# Exploring a nanobody interface with an L7Ae-family protein

The target is ribosomal protein L7Ae/L30e/S12e/Gadd45 from Thermohalobacteraceae, or possibly one domain of it. The site combines a β-strand with the helix at the end of the chain.

Target sequence: MKRIYSMLGLGRKAGFIETGGTACELSIKKKKCNLLIIAINASQNTKDKFMSLCKRYKIKYILFGDKELLGKSTGKESISIIAITDKQFTESLIKKLST

Starting nanobody: EVQLQASGGGLVQAGGSLRLSCAASGRTSSNNENAWFRQAPGKEREFVTAIIPKDGTTSYTDSVKGRFTISRDNAKNTVYLEMNSLKPEDTAVYYCATGVVINGRISTSESDYAYWGQGTQVTVSS

Backbone model:
């Protein structure tokens, strides 16, 4: 858990992630998103919207983390949705999530 | 890191049974899915079955339904494959694998599993 939040902080600094609903939605539609992270405690409306978008545009998603911790790790107060836009970073992140 | 050790393979007569085990050592995540794949000589590796331990969801390829059962002992970090009514066409190297649950469902694609055991040989004679 803690390692994933640290990786997300590094990804933000490197410019590999988008946060916020509008930016993430655009990332999905433009096929720049390689993986979407949806906070486990995101609202059902947020989950429904982004799961549907991911299905429509064939973008992979995971349910991971807490809004407050995702926000803290990426320099925000609270974040429900994170789009990962770097392919190599996505592969590294999925590998860490699988442990 | 996680390391997977598959065991329990062997030679068995058609109609027989085997139990495969896949022990995980190292750090594991509660959001993982666990799968068995198999590869017969000269063929591509194919999905056999998987389980999402968090909710007990399972999936089986059609050719093993009713004969194979996947289960998990969370306390031992071990996944089991009970194989009954074995057929010569079940002969293969069996691989266990683990990955994060993607899209809220079991994946049958090898590329969605990040960690793999070395495999255990199952040979079913007629």

Numbering is sequential along each chain and follows no antibody scheme. At the start, the binder's CDR3 loop meets target Lys60 and Tyr61 on the strand side, and target Lys95, Leu97, Ser98 and Thr99 on the helix side. CDR1 also reaches target Thr99. All structures and outcomes here are computed, and none is measured in an experiment.

## N103Y

Binder Asn103, in CDR3, lies against target Tyr61 and hydrogen-bonds to it through both backbone and side chain. What does tyrosine do here?

Result: The mutation is computed to be unfavorable, and the starting design remains the running best. No reliable pose emerges. A bulky ring probably cannot reproduce the short amide's bond to the target backbone.

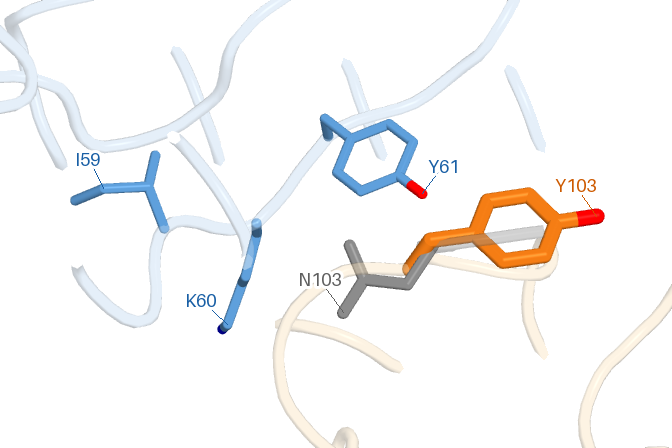
N103Y beside target Ile59, Lys60 and Tyr61, with the old side chain gray, the new one orange and the target's residues blue. In every panel, a dashed line is a polar contact in that particular model; the text follows the consensus of the predictions, so the two can differ.

## V100T

Binder Val100, in CDR3, touches target Leu97, and its backbone bonds to target Ser98. How does threonine, similar in shape but polar, compare?

Result: Threonine is computed to be unfavorable and is dropped. The model cannot place this mutant with confidence. A hydroxyl may be costly to bury beside leucine in this version of the loop.

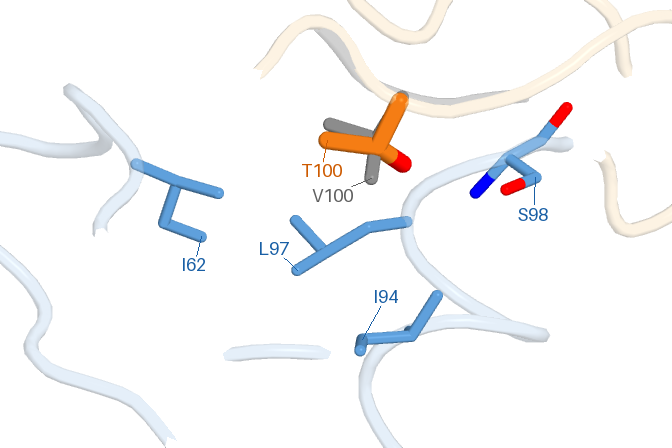
V100T overlaid on the earlier pose, near target Ile62, Leu97 and Ser98.

## V100T + G104D

Binder Gly104, in CDR3, only grazes target Tyr61. What if it becomes aspartate while Val100 again becomes threonine?

Result: The pair is computed to be about neutral and is not kept. Thr100 retains valine's contacts and adds hydrogen bonds to target Leu97 and Ser98, while Asp104 rests on target Tyr61. Aspartate appears to offset the cost of threonine, perhaps by steadying the loop where the hydroxyl finds partners.

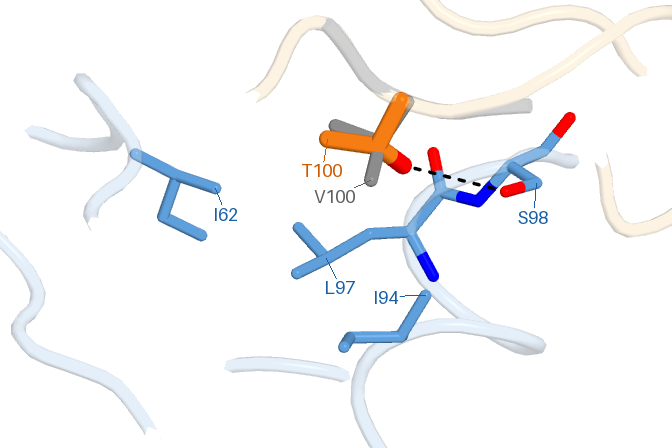
V100T among target Ile62, Ile94, Leu97 and Ser98.

## N34D

Binder Asn34, in CDR1, makes no lasting contact with the target. Does a negative charge there matter?

Result: The mutation is computed to be strongly favorable and gives a new running best. Asp34 has no steady target contact either. Elsewhere, binder Thr28 gains a backbone hydrogen bond with target Thr99, and binder Ala114 eases off target Lys95. These contacts do not clearly explain the gain, though a shift in loop shape or attraction to the lysine-rich target is possible.

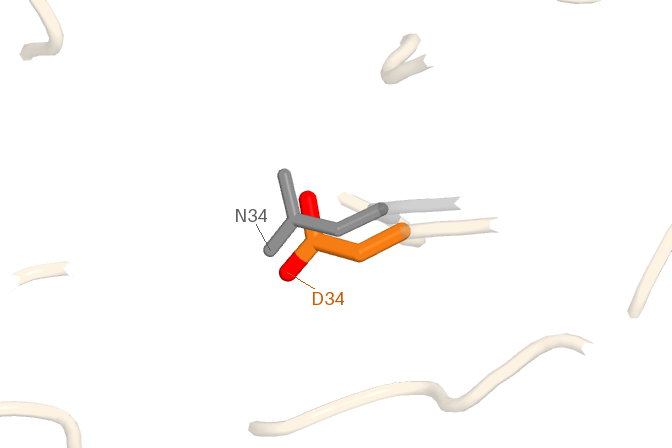
N34D, with no target residue near enough to draw.

## G99Y

Binder Gly99, in CDR3, brushes target Ser98. What happens with a tyrosine in its place?

Result: This mutant is computed to be strongly unfavorable and is discarded. Its pose is uncertain. The loop may need glycine's flexibility or lack room for a side chain.

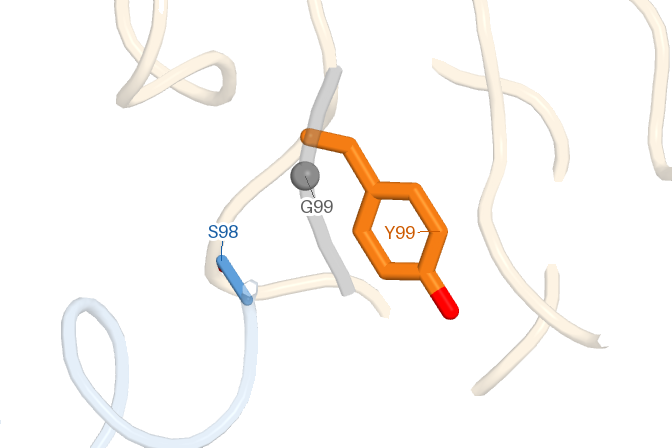
G99Y overlaid on the earlier pose, beside target Ser98.

## V100L

In the running best, Val100 contacts target Ile62 and Leu97, with a backbone bond to target Ser98. How does the longer leucine fare?

Result: Leucine is computed to be strongly unfavorable, so valine stays. Leu100 keeps both hydrophobic contacts and reaches target Ile94, but loses the bond to Ser98. Its branched tip may fit this surface awkwardly despite the extra reach.

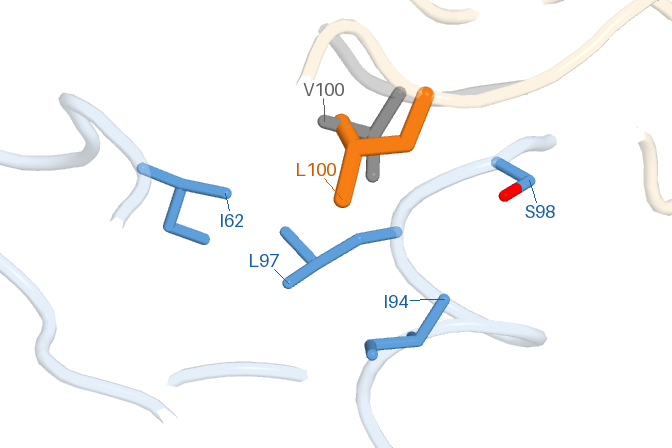
V100L facing target Ile62, Ile94, Leu97 and Ser98.

## R27K + G99M

Binder Arg27, in CDR1, now lightly touches target Ser98 and Thr99, and binder Gly99 skims Ser98. What follows when they become lysine and methionine?

Result: Together they are computed to be strongly unfavorable, and neither is kept. No dependable pose is found. Losing glycine is a plausible cause, given G99Y, but the two effects cannot be separated.

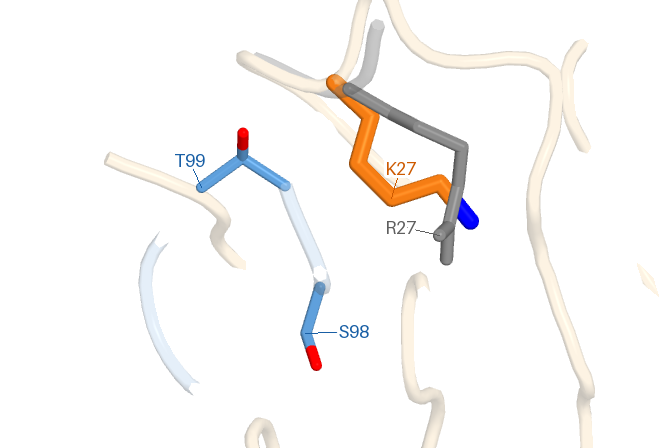
R27K overlaid on the earlier pose, near target Ser98 and Thr99.

## Y115M

Binder Tyr115, in CDR3, lies across target Lys95, Ser98 and Thr99 and hydrogen-bonds to the Lys95 backbone. What does flexible methionine do instead?

Result: The swap is computed to be strongly unfavorable and is set aside. Met115 touches only target Thr99. Binder Asn32 gains a bond to target Ser98, while binder Thr28 loses its backbone bond with Thr99. A flat ring probably covers this helix end better than a thin chain.

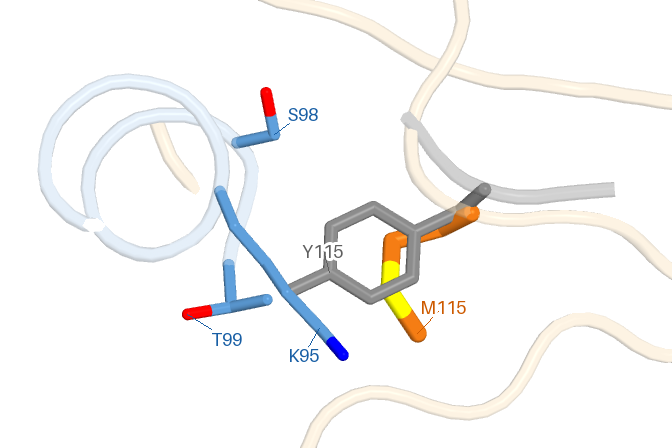
Y115M against target Lys95, Ser98 and Thr99.

## V100Y + Y115F

Binder Val100 sits against target Ile62 and Leu97, and the hydroxyl of binder Tyr115 bonds to target Lys95. What if the first becomes tyrosine and the second loses its hydroxyl?

Result: The combination is computed to be favorable and joins N34D in the running best. Tyr100 keeps valine's contacts, leans on target Ser98 and hydrogen-bonds to the backbone of target Leu63. Phe115 still covers target Lys95 and Ser98. In CDR1, Ser29 and Asn32 gain bonds to the backbones of target Leu97 and Ser98, respectively, while Thr28 loses its backbone-to-backbone bond with target Thr99. The new ring may fill the space between strand and helix, although neither mutation can be credited alone.

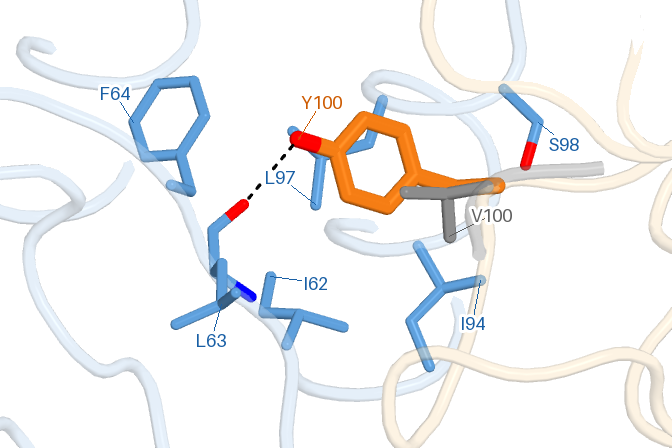
V100Y among target Ile62, Leu63, Leu97 and Ser98.

## N103L + A114Q

Binder Asn103 still bonds to target Tyr61, while Ala114, in CDR3, scarcely reaches target Lys95 and Ser98. How do leucine and glutamine compare?

Result: They are computed to be strongly unfavorable, leaving the running best unchanged. The complex has no trustworthy pose. Leucine cannot make asparagine's side-chain bond, which may matter, but glutamine could also contribute.

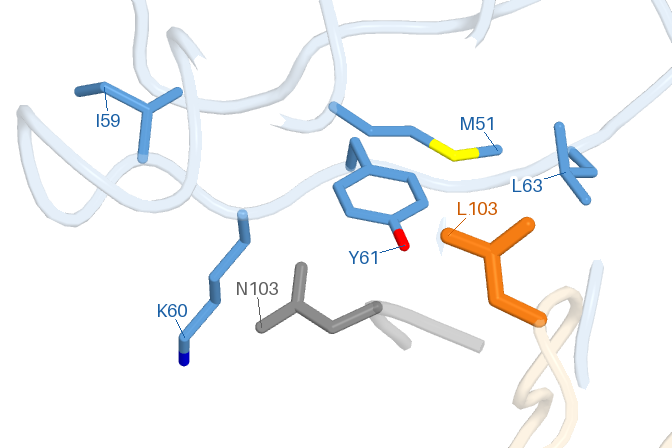
N103L overlaid on the earlier pose, near target Lys60, Tyr61 and Leu63.

## Y100S + N103R

Binder Tyr100 spans target Ile62 and Leu97, and binder Asn103 pairs with target Tyr61. What comes of a small serine at the first position and a long arginine at the second?

Result: The outcome is computed to be strongly unfavorable, and both are dropped. Placement is uncertain. Serine gives up the ring and arginine may bring positive charge near target Lys60, so either could be responsible.

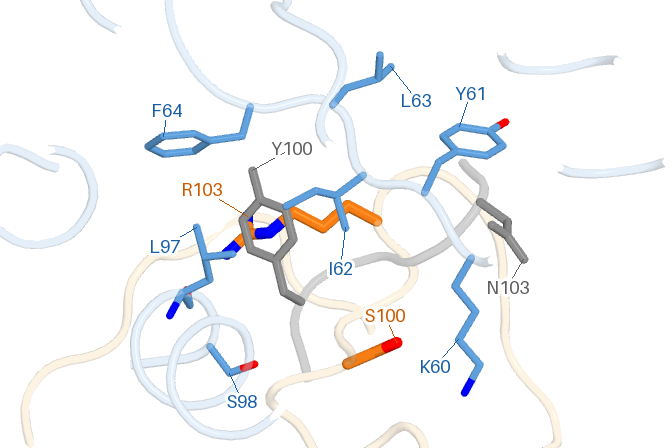
Y100S + N103R overlaid on the earlier pose, with target Lys60, Tyr61, Ile62 and Leu97.

## Y100L

Binder Tyr100 rests on target Ile62, Leu97 and Ser98 and bonds to target Leu63. What changes with a nonaromatic, hydrophobic side chain?

Result: Leucine is again computed to be strongly unfavorable, and tyrosine stays. Leu100 touches target Ile62, Ile94 and Leu97 but makes no bond to Leu63. Binder Asn32 lets go of target Ser98, and binder Thr28 regains its backbone pairing with target Thr99. This time Leu100 keeps its backbone bond to Ser98, so shape is a likelier explanation for both leucine results than loss of that bond.

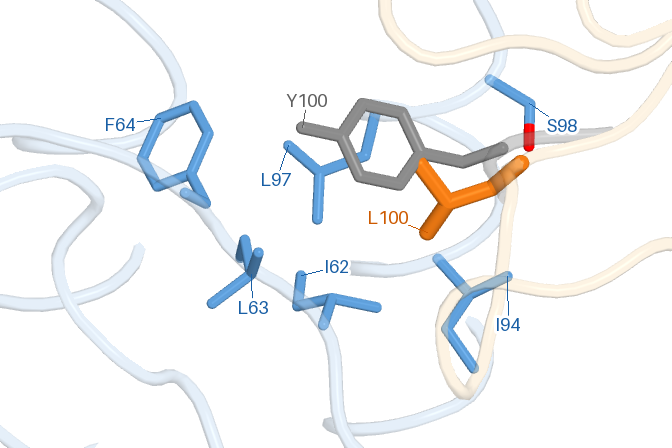
Y100L beside target Ile62, Leu63, Ile94 and Leu97.

## A114L

Binder Ala114 makes only glancing contact with target Lys95 and Ser98. What is the effect of enlarging it to leucine?

Result: The enlargement is computed to be strongly unfavorable and is not retained. Leu114 presses on target Ile94 and Lys95. Those contacts do not explain the setback, although the longer side chain may crowd the helix.

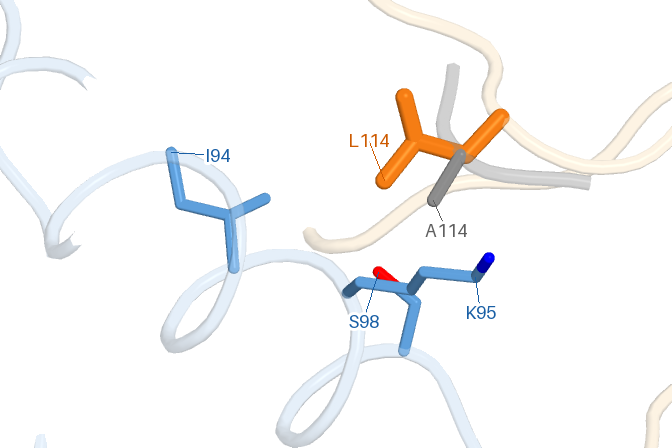
A114L next to target Ile94, Lys95 and Ser98.

## T28E + N103M

Binder Thr28, in CDR1, hydrogen-bonds to the backbone of target Thr99, as binder Asn103 does to that of target Tyr61. How do glutamate and methionine fare?

Result: This pair is computed to be strongly unfavorable and is discarded. The model settles on no convincing pose. Both mutations remove a side-chain hydrogen-bond donor, and either loss could matter.

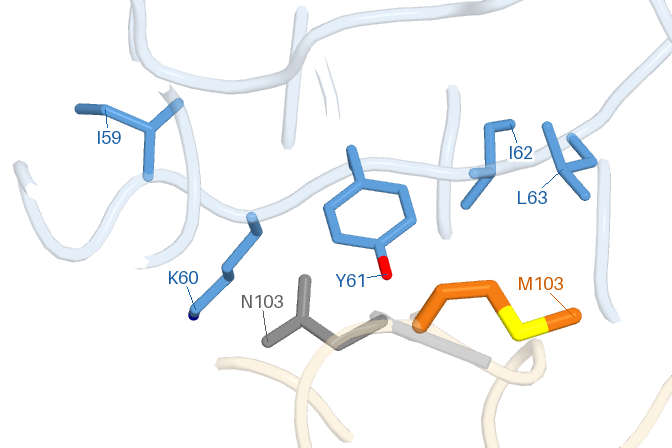
N103M alongside target Ile59 through Leu63.

## N103K

The amide of binder Asn103 bonds to the backbone of target Tyr61. What happens with lysine as the only change?

Result: Lysine is computed to be strongly unfavorable, so asparagine remains. Lys103 still lies against Tyr61 and pairs with its backbone, but the other hydrogen bonds to it vanish. Binder Tyr100 also stops packing against target Ser98. Backbone pairing alone seems insufficient, and repulsion from target Lys60 may add to the cost.

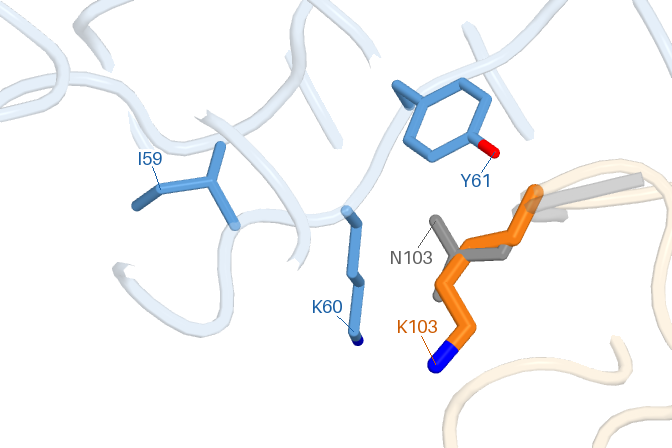
N103K near target Ile59, Lys60 and Tyr61.

## Y100F

The hydroxyl of binder Tyr100 bonds to the backbone of target Leu63. What does removing it do?

Result: The change is computed to be essentially neutral, and the running best keeps tyrosine. Phe100 loses that bond but preserves the other contacts. The ring therefore seems to matter more than the hydroxyl, whose bond may just repay the cost of leaving water.

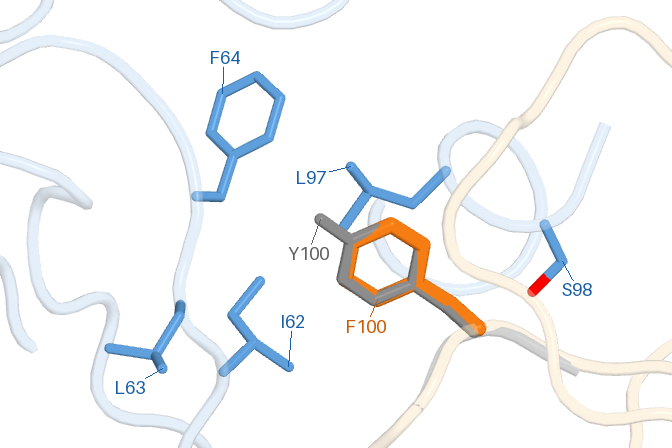
Y100F facing target Ile62, Leu63, Leu97 and Ser98.

## A114V

Binder Ala114 sits just within reach of target Lys95 and Ser98. What is the effect of enlarging it to valine?

Result: Valine is computed to be favorable and enters the running best. Val114 turns both light touches into packing contacts. Shorter than leucine and branched close to the backbone, it probably fills a small gap without crowding the helix.

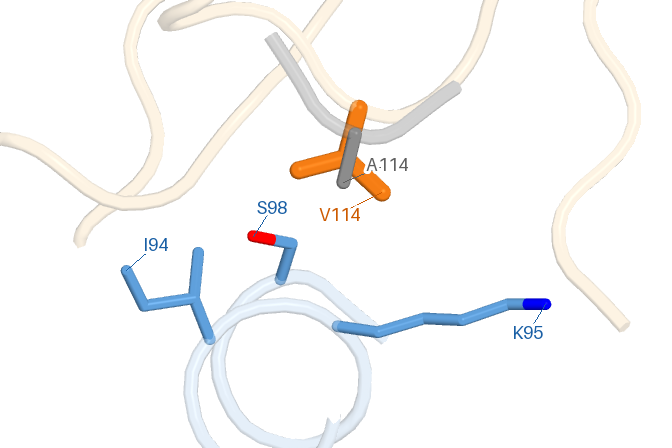
A114V next to target Ile94, Lys95 and Ser98.

## G99S + V114W

Binder Gly99 grazes target Ser98, and binder Val114 rests on target Lys95 and Ser98. What do serine and tryptophan do in their places?

Result: The mutant is computed to be strongly unfavorable and goes no further. It has no reliable pose. Earlier mutants suggest that both losing glycine and adding this much bulk could hurt, but neither is isolated here.

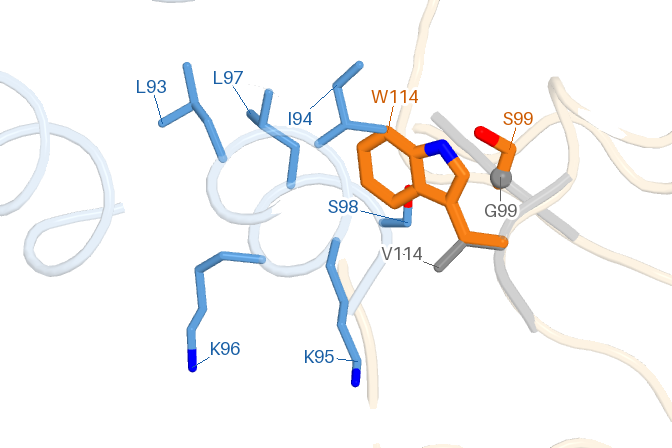
G99S + V114W overlaid on the earlier pose, along target Leu93 through Ser98.

## Y100V + N103V

Binder Tyr100 bridges target Ile62 and Leu97, while binder Asn103 bonds to target Tyr61. What if both become valine?

Result: The double mutation is computed to be strongly unfavorable, and the running best stands. Its placement is unresolved. Losing the ring and the amide may both contribute, in unknown proportions.

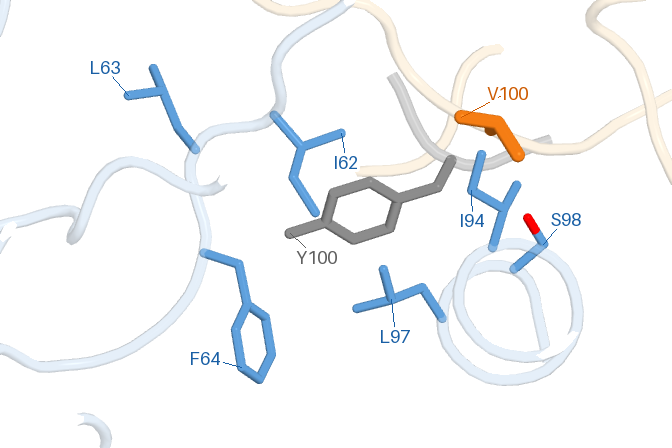
Y100V overlaid on the earlier pose, near target Ile62, Leu63, Leu97 and Ser98.

## N34D + V100Y + A114V + Y115F

The overall best design carries these four mutations. It is computed to be far more favorable than the start, and its interface is predicted with confidence.

Final sequence: EVQLQASGGGLVQAGGSLRLSCAASGRTSSNNEDAWFRQAPGKEREFVTAIIPKDGTTSYTDSVKGRFTISRDNAKNTVYLEMNSLKPEDTAVYYCATGYVINGRISTSESDYVFWGQGTQVTVSS

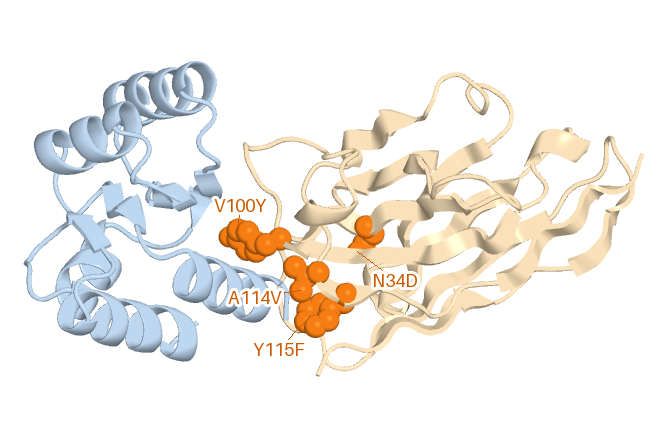
The whole final complex, with the target pale blue, the binder pale orange and the side chains that differ from the start as orange spheres.

## What does this target want from a binder?

Along the strand, the predictions favor asparagine at binder position 103, bonding to target Tyr61 through backbone and side chain. Next to it, target Lys60 meets binder Ile102 and forms a salt bridge with binder Asp112, though neither binder residue is varied. Between target Ile62 and Leu97, the preference is for an aromatic ring at binder position 100, with tyrosine and phenylalanine about equal.

At the helix end, the predictions favor a compact valine at binder position 114 and an aromatic ring at 115, both against target Lys95 and Ser98. Binder Thr28, Ser29 and Asn32 bond to the backbone of the target's last residues. Aspartate is strongly favored over asparagine at binder position 34, despite making no steady contact.

In the binder, the predictions argue against replacing Asn103, placing leucine at 100 or 114, or using methionine at 115. They also favor keeping binder Gly99, although only its tyrosine replacement is tested alone. On this surface, side-chain shape appears to count for more than simply adding hydrophobic contact.